Student: The target is ribosomal RNA small subunit methyltransferase H, with this sequence: MIKTAETYHVPVLLKESVDGLNIRPGGIYVDVTFGGGGHSREILSRLTGGAHLYSFDQDADAEGNVIGDRWWVLGDNEKPKGEKEERPGTSSGPNTYHLSPEEGDEEEQHDISSGPNTYHLSPEEGDEEEQHDISLTPNTQHLSPQPFTFVRSNFRYLKNWMRYYGVDHIDGLLADLGVSSHHFDDETRGFSFRFDAPLDMRMNKRGGRTAADIVNEYDENRLADVFYLYGELKNSRRIAAALVKARAQGRIETTQDFVQAVEPLFRREREKKDMAKLFQALRIEVNNEMTALKEMLLAATELLKPGGRLSVITYHSLEDRIVKNVMKAGNPEGKVAQDFFGRIETPFRPVNNKVIVPEDDEQQRNPRSRSAKLRIAEKK

The starting minibinder is: MKRELFFIKDKEEFEKEIEKAIEELKKSKEKMIVMLFLKDKDTNETKAVANVGTDKKGEKFVDIDIY

Computed backbone of the complex, before any changes:
Amino acid sequence: MIKTAETYHVPVLLKESVDGLNIRPGGIYVDVTFGGGGHSREILSRLTGGAHLYSFDQDADAEGNVIGDRWWVLGDNEKPKGEKEERPGTSSGPNTYHLSPEEGDEEEQHDISSGPNTYHLSPEEGDEEEQHDISLTPNTQHLSPQPFTFVRSNFRYLKNWMRYYGVDHIDGLLADLGVSSHHFDDETRGFSFRFDAPLDMRMNKRGGRTAADIVNEYDENRLADVFYLYGELKNSRRIAAALVKARAQGRIETTQDFVQAVEPLFRREREKKDMAKLFQALRIEVNNEMTALKEMLLAATELLKPGGRLSVITYHSLEDRIVKNVMKAGNPEGKVAQDFFGRIETPFRPVNNKVIVPEDDEQQRNPRSRSAKLRIAEKK
Amino acid sequence: MKRELFFIKDKEEFEKEIEKAIEELKKSKEKMIVMLFLKDKDTNETKAVANVGTDKKGEKFVDIDIY
């Protein structure tokens, strides 16, 4: 049984990315990619003077990492694991770790108990709370309020959530982007080519197109574009043609069907890496991941105060290009806004002119970090 | 500050809850915020998000985002 934050990646560029936030007393910070909580814990360790951190993750497993992290409620030094203090009863402040916007509806959802009209309060508070979370919701009655709020939501709703918490402006935002290898290893949801499963890849299994729908229904050119743009695959035209040929013989329904259709196109020594890129491309298309990224970055640009910091780690050129464009021009397309007189308006100044990459020892300890790029900009 | 969060699957109910939040906001002396998600009843996809409330300066606002 996998139990704890140990199933999440070691945080990449941890010191450098958090240094880039330029944390100040009393500041409001956001981590839009909580994951295993590594970057969030480092941010929290530096907060003083009434500062606060809001961390986002739409994955219910990531919310478990909040509960399993003893730093956020037990406070200092005397609390045990807390297995016997099941519950401090009701929360006295906003019940922030129970907020589950739309993502509480994962795959098996016939979620549930909220009939119509259950919504005077968060419907998920009760539901989440009872669900075997390890919620030794720690006893907080003798401790200062935590300077931390967890938001279980897609980060594309960043602006709405910050308004919900009464936050009009922020002092810094950190994003550790990239394909979550956690989802990539989920054998039951079709994210992994190592296991045969329905070719699905939806984070919301109740609707939208599955990966199978994309593979069977997109025309050849559109498929090639997905693989070229999101998978960075030079042979994307050949891959698309092979899929169209294979689907003429019968609908491609499983990860095995997909792998068999394209496997002959890859060299044996690179097959694993190139297959991962194919699956990544389908996942990005299925879940609108680039749209969510663009929306989050636009919201961050609006929310950041003058002097506020945007610190973003990317793992592939698509992400990097979008981040670079927003930092340079204030929009994902990189189009510089000019007034009637041709004067250029740019919302950020770069903190680092050259992209920051991990040192050799980090790359050795953490292979995921080898493609990482850190960009830091300051809101004007 | 008073906060309420709603997940609603019926469009007419969503609109009615927004109107209720606006009326409560007009009467409230306390800062408040209500956030509402309109969800598709079959897919649970978010079709709209509304924020109704008071900003830090005490000014009242309504924001509705449609997807």

Every structure here is computed, and every gain, loss or lack of change is an estimate rather than a measurement.

What does E to D at binder position 13 do?

Tutor: Predicted affinity is essentially unchanged. This position lies in the binder's first helix, and neither residue makes a lasting contact with the target. The pose shifts, but shortening the acidic side chain appears to cost nothing. The starting design remains the reference, the best design so far.

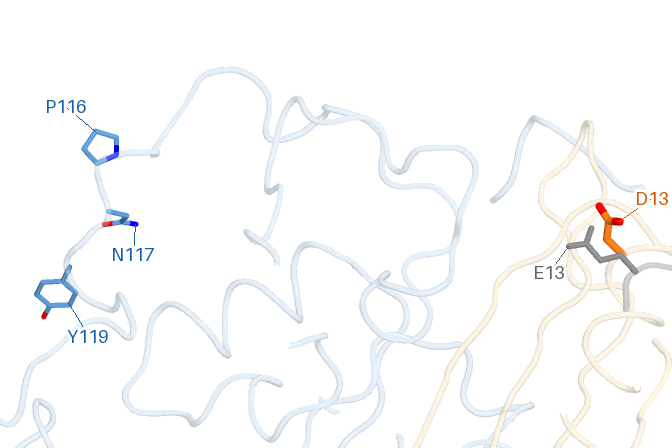
E to D at position 13 near target P116, N117 and Y119, with the old side chain gray, the new one orange and target residues blue. Throughout, dashed lines are the polar contacts of just the one model drawn; only those that persist from model to model count as bonds in the text.

Student: And R to K at position 3?

Tutor: The modelled interface is about as good as before. From the first strand, binder R3 lies against target Y164 and Y165 and hydrogen bonds to their backbones. Lysine keeps only the packing on Y164 and comes close to the like charge of target K79. That looks unfavorable, so the contacts alone don't explain the neutral result. R3 stays.

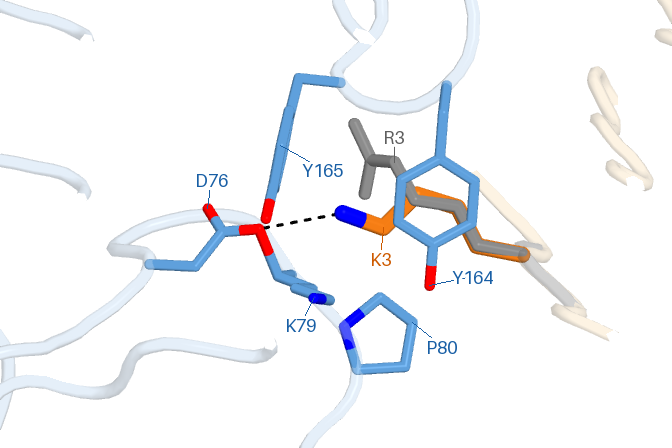
R to K at position 3, with the old binder superimposed on the new pose, near target K79, Y164 and Y165.

Student: What about T to V at position 46?

Tutor: Predicted affinity increases. Both residues rest on target Y157 from a binder loop. Valine has nearly the shape of threonine, with a methyl in place of the hydroxyl, so it plausibly suits the aromatic ring better. The gain comes even though the pose shifts and binder R3 loses its hold on target Y165. This variant becomes the reference.

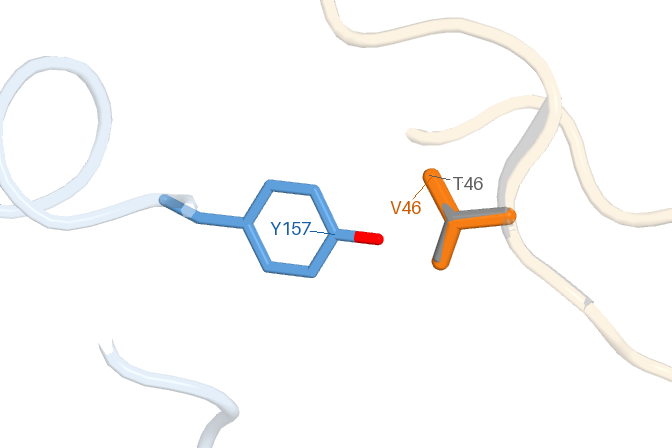
T to V at position 46 beside target Y157, with the old binder overlaid on the new pose.

Student: How does K to Y at position 56 fare?

Tutor: It brings a large predicted loss. Binder K56, in a loop, leans on target D168. With tyrosine the binder takes a different pose, in which Y56 packs against target K294, E295, L298, P332 and E333, hydrogen bonding to E333 and, through its backbone, to E295. The bulky ring may fit poorly beside D168, and its new partners apparently don't make up for leaving the earlier arrangement. K56 stays.

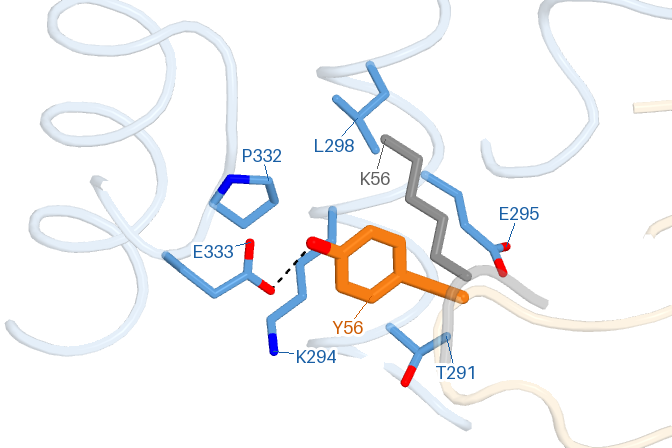
K to Y at position 56, with the old binder overlaid on the new pose, near target K294, E295, L298, P332 and E333.

Student: What happens with F to M at position 7?

Tutor: Little changes in predicted binding. In the reference, binder F7 on the first strand touches target Y97, whereas methionine finds no consistent partner. Since giving up that aromatic contact makes so little difference, it is probably peripheral. The replacement isn't kept.

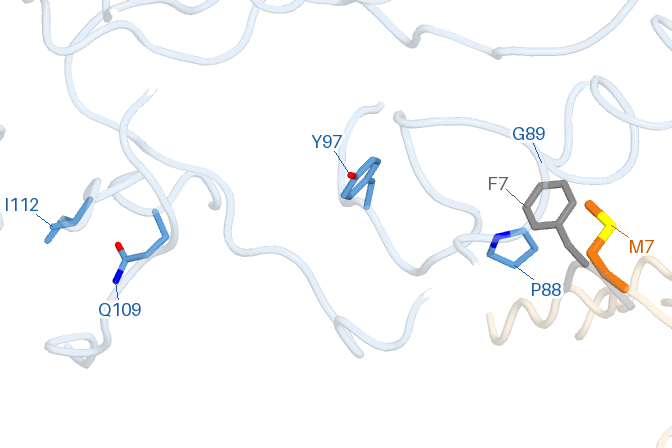
F to M at position 7, with target P88, G89, Y97, Q109 and I112.

Student: And E to V at position 45?

Tutor: This is expected neither to help nor to hurt. Binder E45 reaches from a loop to hydrogen bond with the backbone of target G208. Valine's side chain cannot make that bond and only grazes target G207 and G208. Meanwhile binder R3 settles back against target Y165, which may offset the loss. The reference keeps E45.

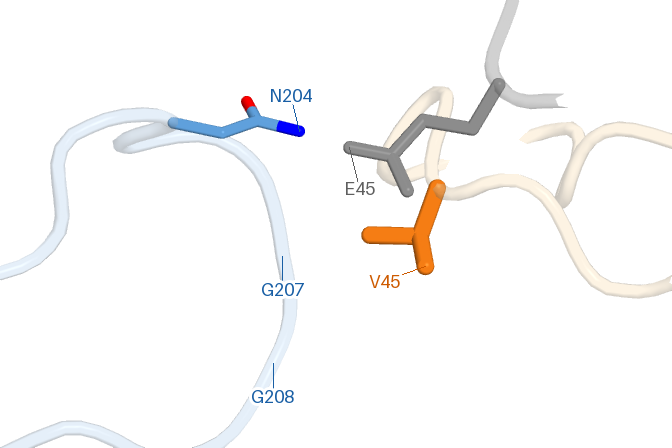
E to V at position 45, near target N204, G207 and G208.

Student: What does K to N at position 56 give?

Tutor: The modelled interface improves. Lysine simply packs against target D168, while asparagine keeps that contact and hydrogen bonds to both D168 and the backbone of target G166. A short amide seems well placed to meet this loop's polar groups, which neither the long lysine nor the bulky tyrosine managed here. Binder T43 and E45 lose their contacts with target G207 and G208 as the pose shifts, yet the variant comes out ahead. The reference now carries V46 and N56.

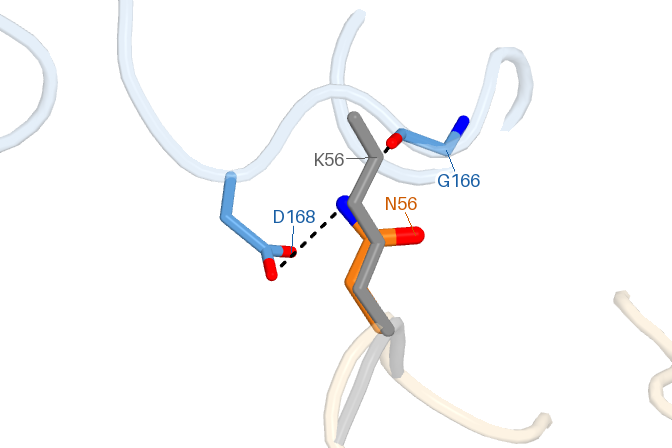
K to N at position 56 beside target G166 and D168, with the old binder superimposed on the new pose.

Student: How about I to V at position 33?

Tutor: That is predicted to improve binding. On the binder's second strand, both isoleucine and valine pack against target Y164, so the contacts don't reveal the reason. Valine keeps the branched, nonpolar shape that suits a strand and is one carbon smaller, which might let the sheet settle more comfortably against the target helix. V33 joins the reference.

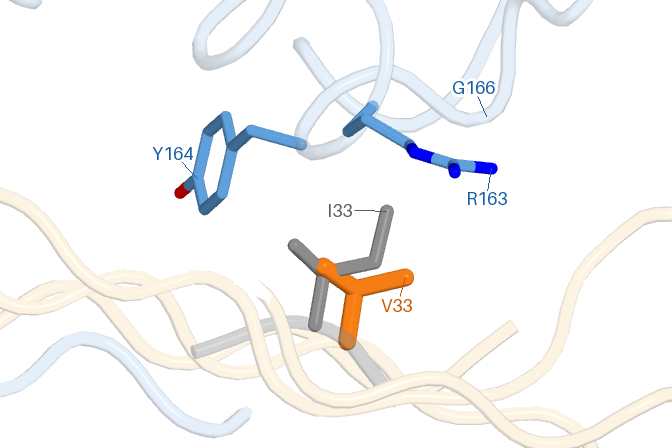
I to V at position 33, with target R163, Y164 and G166.

Student: What follows from L to I at position 5?

Tutor: Predicted affinity decreases. From the first strand, binder L5 touches both W161 and Y164 on the target helix, but isoleucine reaches only W161. The two residues have the same size and similar hydrophobicity, so shape is the likely cause: leucine branches farther from the backbone, which may let it bridge the rings. L5 is retained.

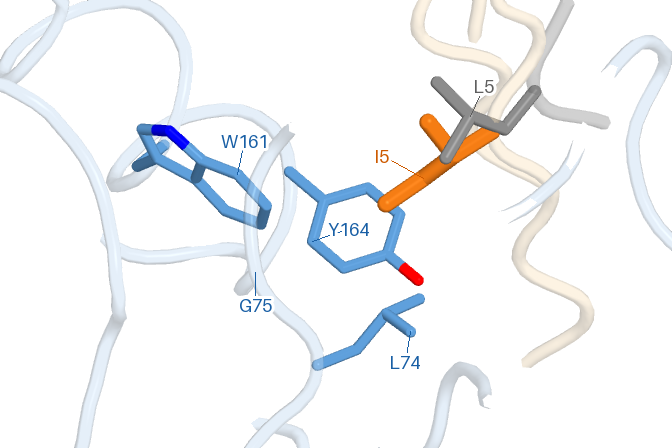
L to I at position 5, near target W161 and Y164.

Student: And E to D at position 12?

Tutor: The prediction is about level with the reference. Like its neighbor at position 13, this residue sits in the binder's first helix and has no persistent target contact in either form. The replacement isn't carried forward.

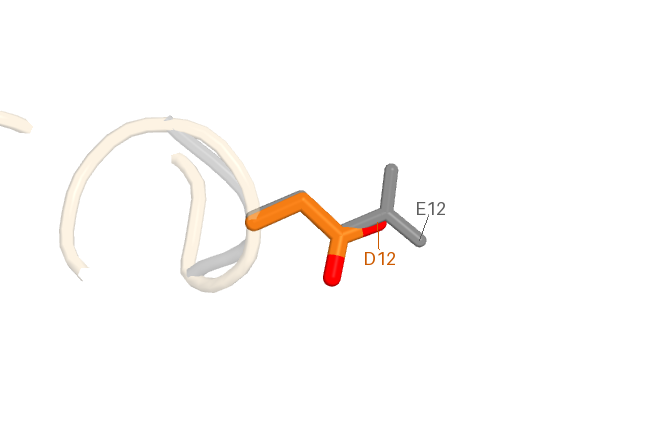
E to D at position 12, with the old binder overlaid on the new pose and no target residue near enough to show.

Student: What about D to E at position 63?

Tutor: There is no clear predicted gain or loss. Binder D63, on the fourth strand, forms a salt bridge with target R163, and glutamate preserves it. The flexible arginine can presumably accommodate either length. Binder D65 also picks up a salt bridge to target K159, without evident benefit overall. D63 stays.

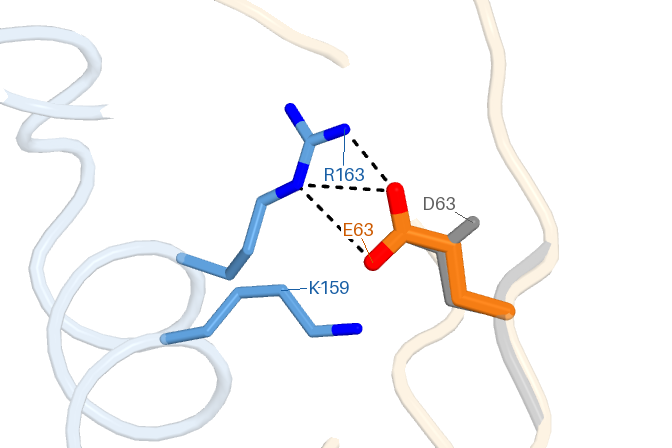
D to E at position 63, with target K159 and R163.

Student: How does E to R at position 4 turn out?

Tutor: Predicted affinity holds about steady. Both residues merely brush target Y164. Side chains alternate faces along a strand, so position 4 probably points away from the surface that binder R3 and L5 engage, which could explain why reversing its charge matters so little. The reference is unchanged.

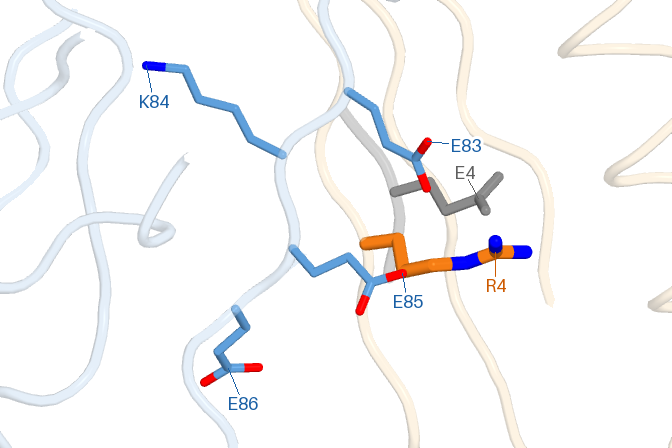
E to R at position 4, near target E83, K84, E85 and E86.

Student: And R to F at position 3?

Tutor: This is predicted to impair binding severely. Binder R3 lies against target Y164 and Y165 in the reference, but with phenylalanine the binder cannot be placed reliably, so there are no new contacts to interpret. Since lysine was tolerated earlier, the position may need a flexible, positively charged side chain, though charge and shape can't be separated here. R3 stays.

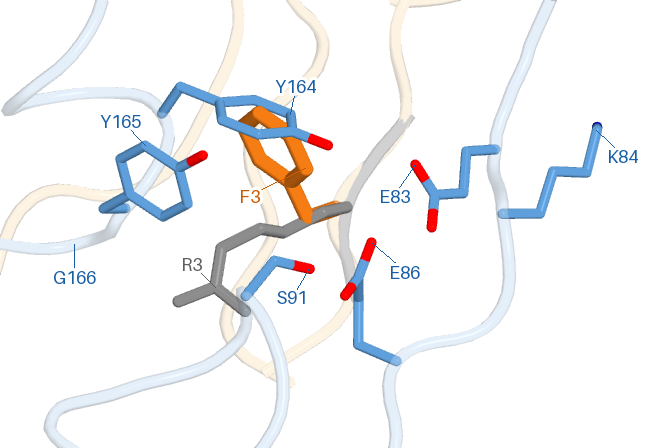
R to F at position 3, with the variant overlaid on the earlier design's pose, near target Y164, Y165 and G166.

Student: Which design is best overall?

Tutor: The one combining T to V at position 46, K to N at position 56 and I to V at position 33. It shows a large predicted gain over the start, and its interface is modelled with confidence.

Its sequence is: MKRELFFIKDKEEFEKEIEKAIEELKKSKEKMVVMLFLKDKDTNEVKAVANVGTDNKGEKFVDIDIY

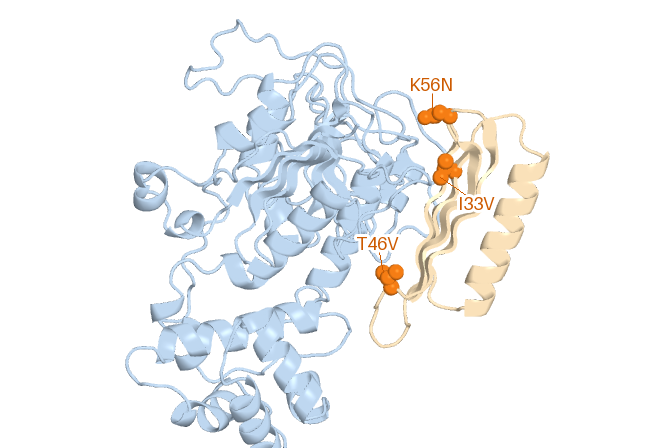
The whole final complex, with the target pale blue, the binder pale orange and side chains that differ from the start as orange spheres.

Student: So what does this target want from a binder?

Tutor: The predictions favor a nonpolar face fitted against target Y157, W161 and Y164. Binder L5, V33, M35, F37, V46 and V49 supply it, with leucine preferred at 5 and valine at 33 and 46. A flexible basic residue suits position 3, beside target Y164 and Y165.

Around that face, they favor a short amide at binder position 56 for target G166 and D168, while either acid at 63 serves for target R163. In the final model, binder N51 and D65 also hydrogen bond to target N160, F61 rests on target R163, Y67 lies on target R156 and Y157, and T43 and E45 again meet target G207 and G208. Of these supporting residues only E45 was varied, and its hydrogen bond seems dispensable.

Binder positions 4, 7, 12 and 13 tolerate the replacements tried. The ones expected to hurt, and so to avoid, are isoleucine at 5 and, above all, phenylalanine at 3 and tyrosine at 56.